Side-chain replacements in a minibinder against a STAS/SEC14 domain protein

A loop proline stood out in the modelled binding site of this target, a STAS/SEC14 domain-containing protein from Alteromonadales. Near it lay a histidine and several acidic side chains, while helical leucines offered a further nonpolar surface. The binder was 78 residues long. All structures and binding effects described here were predicted by computation, and none was measured.

Target sequence: MNAHGDFSLLWDGDLLIVKTFGPFNEIGLKITISKIRESILRKDLKSWRKMEVWDEETLGSPDVVSTGEAVAKWYKDNGCYASAIIVCNSLQEQLVDNIISNNTKSFRNQEAAMNWLNLQNT

Starting binder sequence: VRIRARILGRTVELEAELFAVLRRGDRLYTATWRDPDTGEDILIVLVRYADGDSDIIIAPNPRRSGRRLIPVKAEFLD

This is the structural model for those sequences.
């Protein structure tokens, strides 16, 4: 089985910007997460924040949900104090709602996400 | 198109309808299953990749009240 799903990473100071291009299967998601983790560890910041920009085709399986919770905990344990996820539709919003984390919030536009991120403190 | 789904301890056959053809030729399908225990309709979203690879299955709770996604495994029968 081939890996499905693409992404890009950019650091803007303490802000990690992840853009995703779906749909993702489990193999594609695990590769993406591994590469994001490598970037975070290489950057070696004690405190940072994240913005994810999902394209309209970014979807994942229910198995992806349990992985998402573990990954969200990993981000918090490794210095992430706020995570904004910009979604295009209600299916994506439900995926984000199923990631139980008090430092993660979904938004329908980038300006709202950035405003919220700028209000968050370490 | 026909699918076999395992959902909430049940195995059911459902008709899945083509919802969208995505930019790479991947096909997004939806099916609805009514949970006989609660009377709720559960939307199942599947993908058939252009290369013939695996399904992505999303079963959002129909009330979206912060409840977790319902784990579903499914396969295309056609």
């Amino acid at each position: 089985m081939n890996a499905h799903g693409d992404f890009s990473l950019l650091w803007d100071g303490d802000l990690l910007i992840v853009k995703t291009f779906g749909p993702f299967n489990e193999i594609g998601l695990k590769i993406t997460i591994s590469k994001i983790r490598e970037s975070i560890l290489r950057k070696d910041l004690k405190s940072w924040r994240k913005m994810e920009v999902w394209d309209e085709e970014t979807l994942g399986s229910p198995d992806v949900v349990s992985t998402g919770e573990a990954v969200a905990k990993w981000y918090k344990d490794n210095g992430c104090y706020a995570s904004a996820i910009i979604v295009c539709n209600s299916l994506q919003e439900q995926l984000v709602d199923n990631i139980i984390s008090n430092n993660t919030k979904s938004f329908r536009n980038q300006e709202a996400a950035m405003n919220w991120l700028n209000l968050q403190n370490t | 198109v026909r699918i076999r789904a395992r959902i909430l301890g049940r195995t059911v056959e459902l008709e899945a309808e083509l919802f969208a053809v995505l930019r790479r030729g991947d096909r997004l399908y939806t099916a609805t299953w009514r949970d006989p225990d609660t009377g709720e309709d559960i939307l199942i979203v599947l993908v058939r990749y252009a290369d013939g690879d695996s399904d992505i299955i999303i079963a959002p709770n129909p009330r979206r009240s912060g409840r977790r996604l319902i784990p579903v495994k499914a396969e295309f029968l056609d």

In the starting model, binder Leu22 and Tyr49 rested against target Pro23. Binder Arg23 and Arg24 paired with acidic residues, Asp51 and Asp53 hydrogen-bonded near the target's N-terminus, and Ile58, Pro60 and Leu69 met its helices. Each variant was made from, and compared with, the best design so far. Replacements always refer to the binder.

The first variant, with alanine in place of Ile56, performed on a par with the starting design in silico. This strand residue had only grazed target Ser61, and alanine grazed Ser61 and Pro62, so the larger side chain seemed to contribute little. Isoleucine was retained.

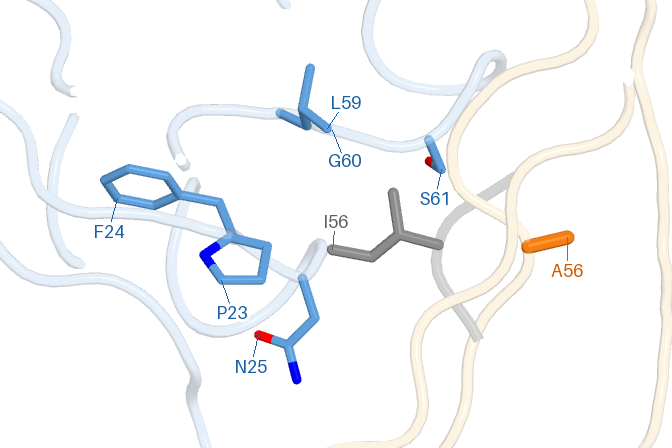
Alanine in place of binder Ile56 near target Leu59, Gly60 and Ser61, with the old side chain gray, the new one orange and target residues blue. In every panel, a dashed line is a polar contact in that particular model; the text counts only contacts that most of the models share.

Arginine in place of Lys73 also left the ranking about level. The loop lysine had no lasting contact with the target, whereas arginine formed a salt bridge to target Asp63. An exposed ion pair may gain little over the same charges in water, and the replacement was not kept.

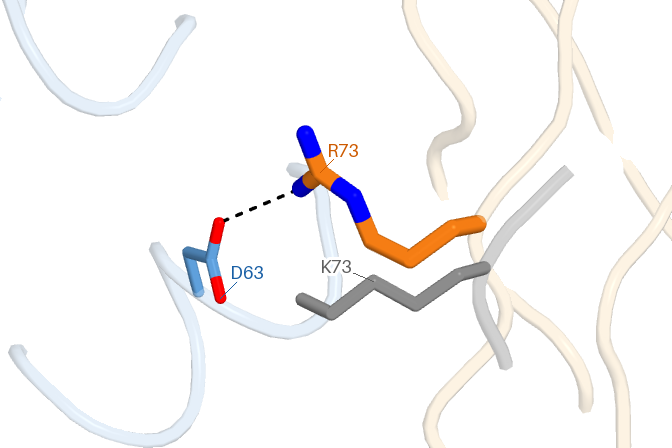
Arginine in place of binder Lys73, with target Asp63.

A variant with serine in place of Asp51 and glutamate in place of Arg68 underperformed in silico. Asp51 had hydrogen-bonded to target Asn2 and His4, and Arg68 had paired with target Glu69, both from loops. The variant could not be placed reliably on the target. Serine's shorter reach and repulsion between the glutamates were both plausible causes.

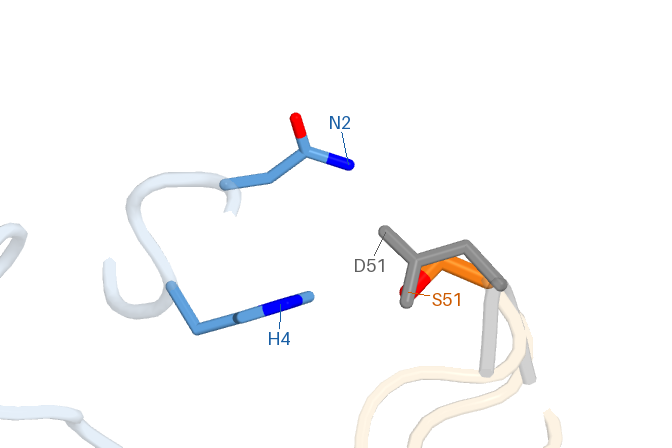
Serine in place of binder Asp51, with target Asn2 and His4.

With arginine in place of Tyr49, the binder underperformed in silico. The tyrosine, on a strand, had lain against target His4 and Pro23, and without it no dependable binding mode emerged. Aromatic faces pack well on proline and histidine rings, which a flexible, charged chain probably could not match.

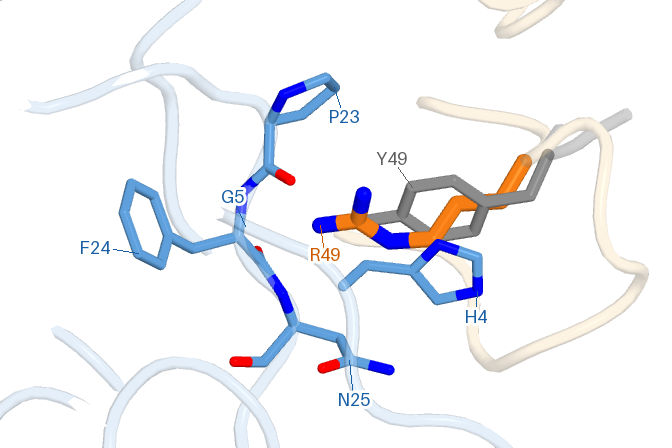
Arginine in place of binder Tyr49, laid onto the earlier design's pose beside target His4 and Pro23.

Asparagine in place of Arg23, together with threonine in place of Asp53, underperformed in silico. Arg23 had formed salt bridges to target Asp55 and Glu57, also lying against Glu57 and bonding to it through the backbone. Asp53 had touched target Met1 and hydrogen-bonded to His4 and the Asn2 backbone. Both strand positions lost their charge, and the resulting complex was too uncertain to show which mattered more.

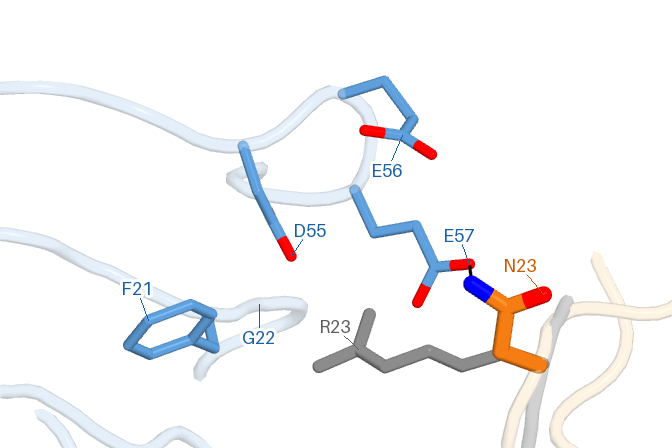
Asparagine in place of binder Arg23, with target Phe21, Asp55 and Glu57.

Proline in place of Arg23, made alone, underperformed in silico as well, leaving the binder's position unresolved. Proline offers no charge to target Asp55 or Glu57, lacks a backbone NH and tends to distort strands. The loss could therefore have reflected the side chain, the backbone or both.

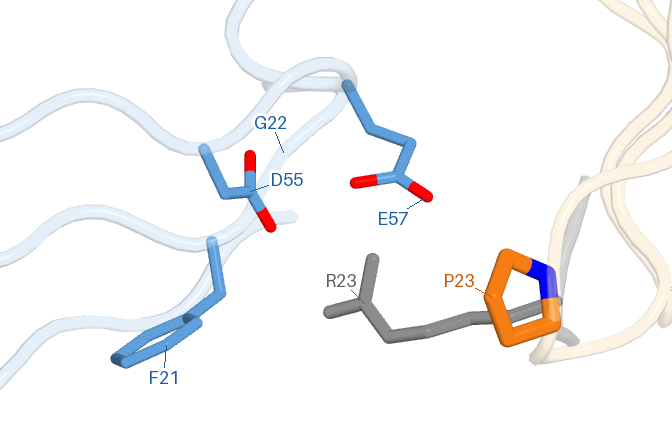
Proline in place of binder Arg23, with target Asp55 and Glu57.

The next variant carried arginine in place of Ile58 and leucine in place of Ile70, and it underperformed in silico. Strand residue Ile58 had packed against target Leu95, while loop residue Ile70 only brushed Pro62. No trustworthy complex was obtained. A charge beside the helical leucine seemed the likelier problem, although neither replacement was tested alone.

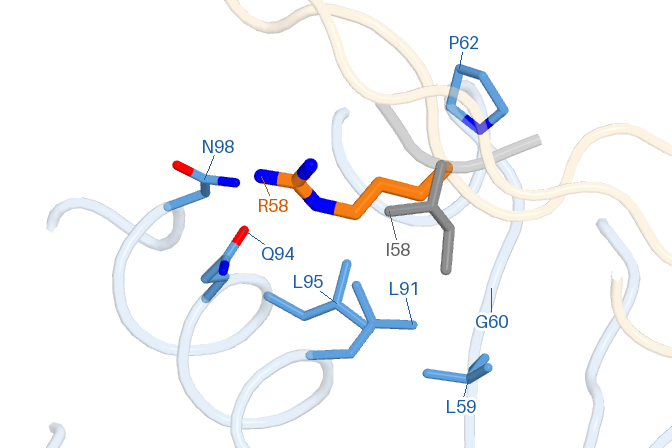
Arginine in place of binder Ile58, with target Leu91, Gln94 and Leu95.

Asparagine in place of Tyr49 underperformed in silico and gave no clear binding mode. A small neutral amide thus failed to stand in for tyrosine, as a long cation had. The shared loss of the ring against target His4 and Pro23 was the simplest explanation.

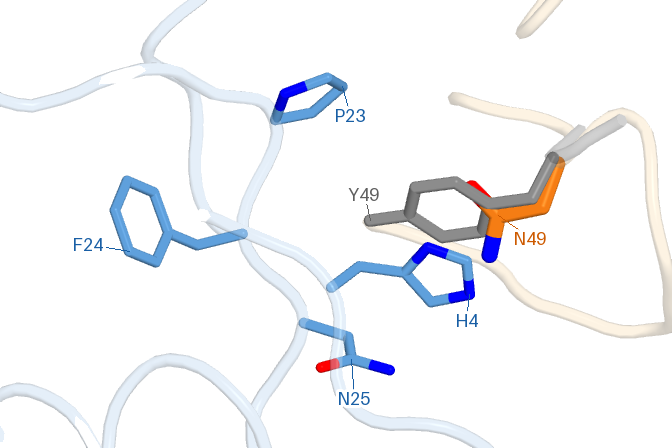
Asparagine in place of binder Tyr49, laid onto the earlier design's pose beside target His4 and Pro23.

With isoleucine in place of Asp55, the binder outperformed the starting design in silico. Neither side chain held a steady contact with the target, but binder Val47 now packed against target Pro23. The effect was probably indirect: isoleucine suits a strand better than aspartate and may have steadied the sheet. This variant became the best design so far.

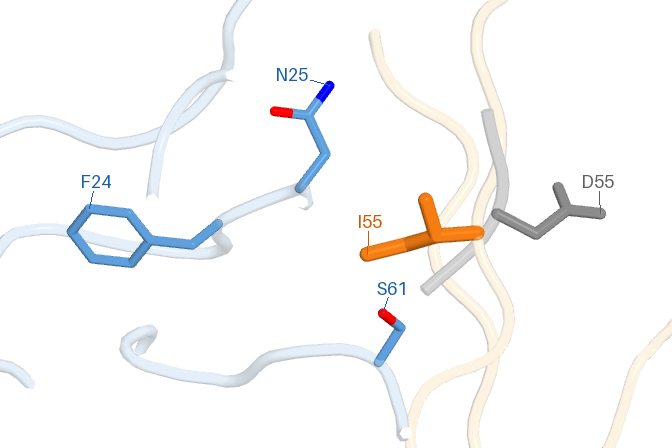
Isoleucine in place of binder Asp55, with target Phe24, Asn25 and Ser61.

Leucine in place of Asp26, combined with threonine in place of Leu69, underperformed in silico by a wide margin. Strand residue Asp26 had scarcely reached target Pro23, whereas loop residue Leu69 had leaned on target Asn98 and bonded to it through its backbone. The variant found no convincing position. Smaller, more polar threonine may have weakened the contact with the helix, but its effect was not isolated.

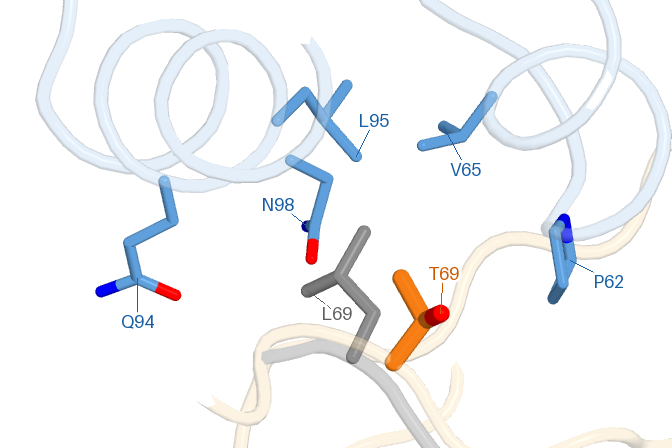
Threonine in place of binder Leu69, with target Val65, Leu95 and Asn98.

Another variant had methionine in place of Leu22, phenylalanine in place of Arg23, methionine in place of Tyr49 and tyrosine in place of Asp53. It greatly underperformed in silico. The original residues had covered target Pro23, paired with Asp55 and Glu57, and bonded to Asn2 and His4; Tyr49 had by then also been hydrogen-bonding to the Pro23 backbone. No reliable complex remained, suggesting that nonpolar bulk was a poor substitute for this matched set of rings and charges.

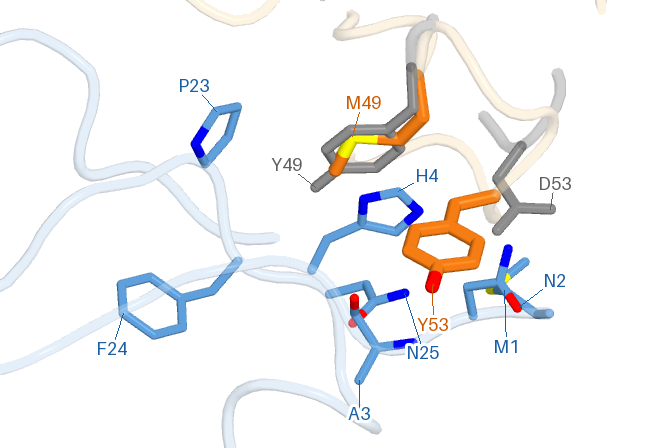
Methionine in place of binder Tyr49 and tyrosine in place of Asp53, laid onto the earlier design's pose beside target Met1, His4 and Pro23.

Proline in place of Arg23, serine in place of Asp53, tryptophan in place of Ile57 and leucine in place of Pro60 together underperformed heavily in silico. Ile57 had only skimmed target Ser61 and Pro62, and Pro60 had skimmed Gln94, while Arg23 and Asp53 had held their polar partners. The binding mode became uncertain. Since proline at position 23 had already been harmful alone, little could be concluded about the others.

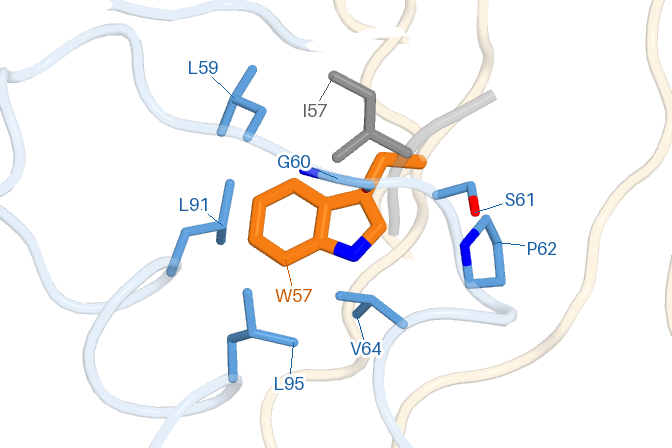
Tryptophan in place of binder Ile57, with target Leu59, Pro62, Leu91 and Leu95.

A variant with isoleucine in place of Tyr49, threonine in place of Ile58, isoleucine in place of Pro60 and histidine in place of Arg67 also underperformed markedly in silico. Before these replacements, Ile58 had rested on target Leu59, Pro60 had grazed Gln94, and the Arg67 backbone had bonded to Asn98. Afterwards the binder could not be located with confidence. Loss of the tyrosine ring at target Pro23 probably contributed, given the earlier single replacements.

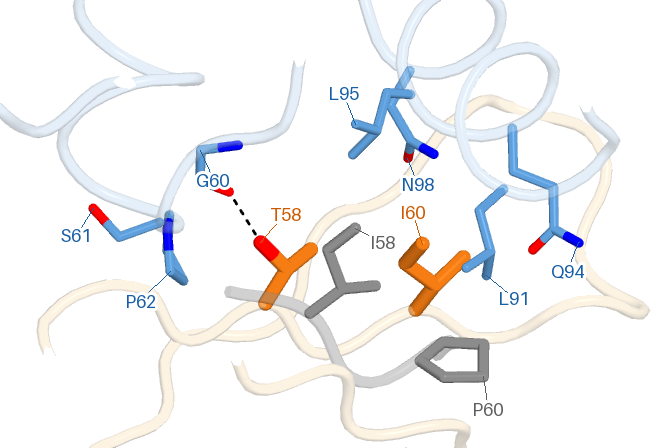
Threonine in place of binder Ile58 and isoleucine in place of Pro60, with target Leu91, Gln94 and Leu95.

Lysine in place of Arg24, lysine in place of Leu28, isoleucine in place of Val47 and phenylalanine in place of Ile57 jointly outperformed the best design so far in silico. Lys24 kept the salt bridge to target Asp6 but lost arginine's hydrogen bond to the Gly22 backbone. Lys28 made no steady contact where leucine had brushed target Leu59, and Ile47 continued to pack on Pro23. Phe57 reached target Leu59, Leu91 and Leu95, where isoleucine had only skimmed Ser61 and Pro62. A ring among leucines was an attractive explanation, but the gain belonged to the whole set, which was carried forward.

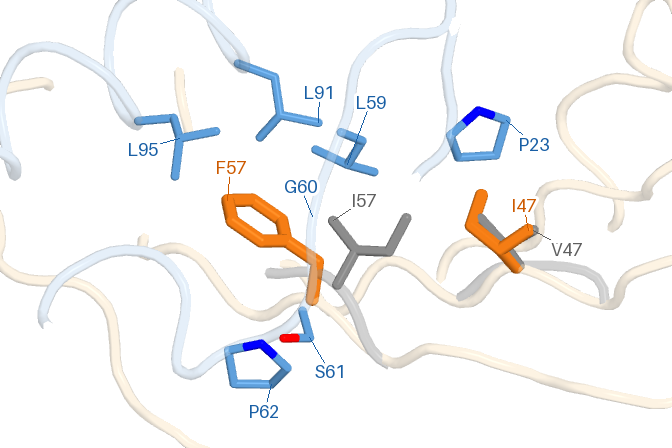
Phenylalanine in place of binder Ile57 and isoleucine in place of Val47, with target Pro23, Leu59, Leu91 and Leu95.

Alanine in place of Ile56, tried again in this new background, outperformed its parent in silico and was kept. Isoleucine had grazed target Ser61 and Pro62, and alanine grazed only Pro62, but the binder shifted. Its Lys28 gained a salt bridge to target Glu57, while Arg23 let go of target Asp55 and Glu57. The smaller side chain may have allowed a resettling that paid off only alongside the replacements adopted since the first attempt.

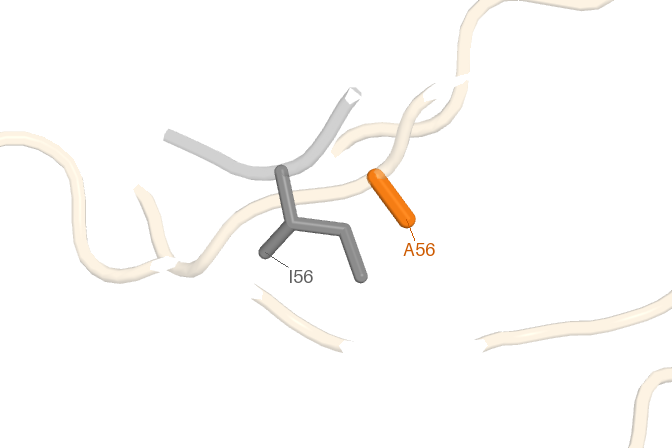
Alanine in place of binder Ile56, with no target residue close enough to be drawn.

With valine in place of Ala56 and glutamate in place of Pro60, the binder underperformed substantially in silico. Valine lightly touched target Ser61 and Pro62, and glutamate merely brushed Gln94 where proline had packed against Leu91. The binder moved again, its Leu69 gaining contact with target Gln94 and its Asp53 no longer packing on His4. A carboxylate would suit the leucine surface poorly, though valine might also have undone the benefit of alanine.

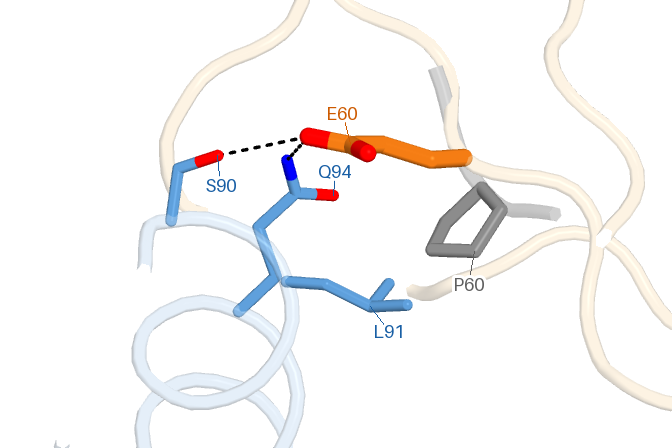
Glutamate in place of binder Pro60, with target Ser90, Leu91 and Gln94.

Isoleucine in place of Asp26, paired with proline in place of Arg67, outperformed the best design so far in silico, and both were kept. Ile26 packed against target Pro23, which aspartate had scarcely reached. Pro67 gave up arginine's salt bridge to target Asp97, kept the contact with Gln94 and added Leu95. Binder Arg23 meanwhile paired with target Asp6, lay against Phe21 and bonded to its backbone. Nonpolar packing apparently outweighed the lost ion pair, although the two replacements were not separated.

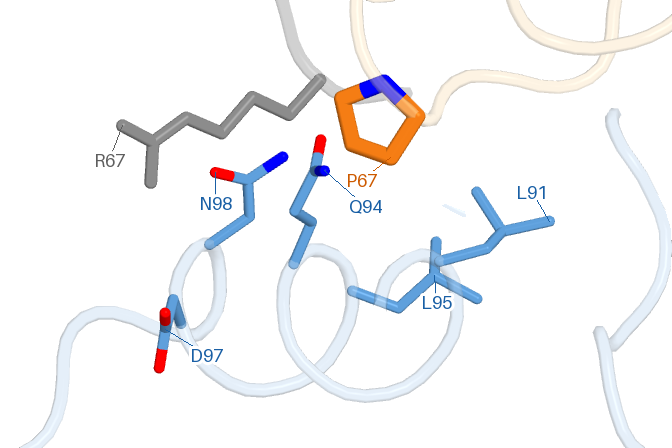
Proline in place of binder Arg67, with target Gln94, Leu95 and Asp97.

This variant was the best overall, far outperforming the starting design in silico with a confidently predicted interface. It carried Lys24, Ile26, Lys28, Ile47, Ile55, Ala56, Phe57 and Pro67.

Final binder sequence: VRIRARILGRTVELEAELFAVLRKGIRKYTATWRDPDTGEDILIVLIRYADGDSIAFIAPNPRRSGPRLIPVKAEFLD

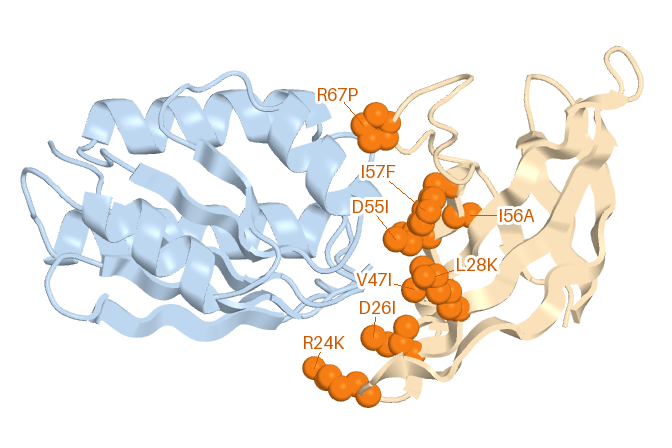
The whole final complex, with the target pale blue, the binder pale orange and side chains that differ from the start as orange spheres.

Overall, the predictions favored surrounding target Pro23 with nonpolar side chains at binder positions 22, 26 and 47 and an aromatic ring at 49, where tyrosine also met His4 and bonded to the Pro23 backbone. They favored keeping Asp51 and Asp53 as hydrogen-bond partners for target Asn2 and His4, although these were only replaced in combinations. Positive charges suited the acidic residues nearby, with binder Arg23 and Lys24 at target Asp6 and Lys28 at Glu57. Beyond these, the preferred side chains were nonpolar: binder Phe57, Leu69 and Pro71 ended up against target Pro62, Pro60 against Leu91, and Pro67 against Gln94 and Leu95. Isoleucine at binder position 55 and, in the later background, alanine at 56 helped with little or no direct contact. The predictions argued against removing the Tyr49 ring or putting proline at position 23, and more tentatively against charges at 58 or 60 and threonine at 69. An extra salt bridge at the edge of the site brought no clear predicted benefit.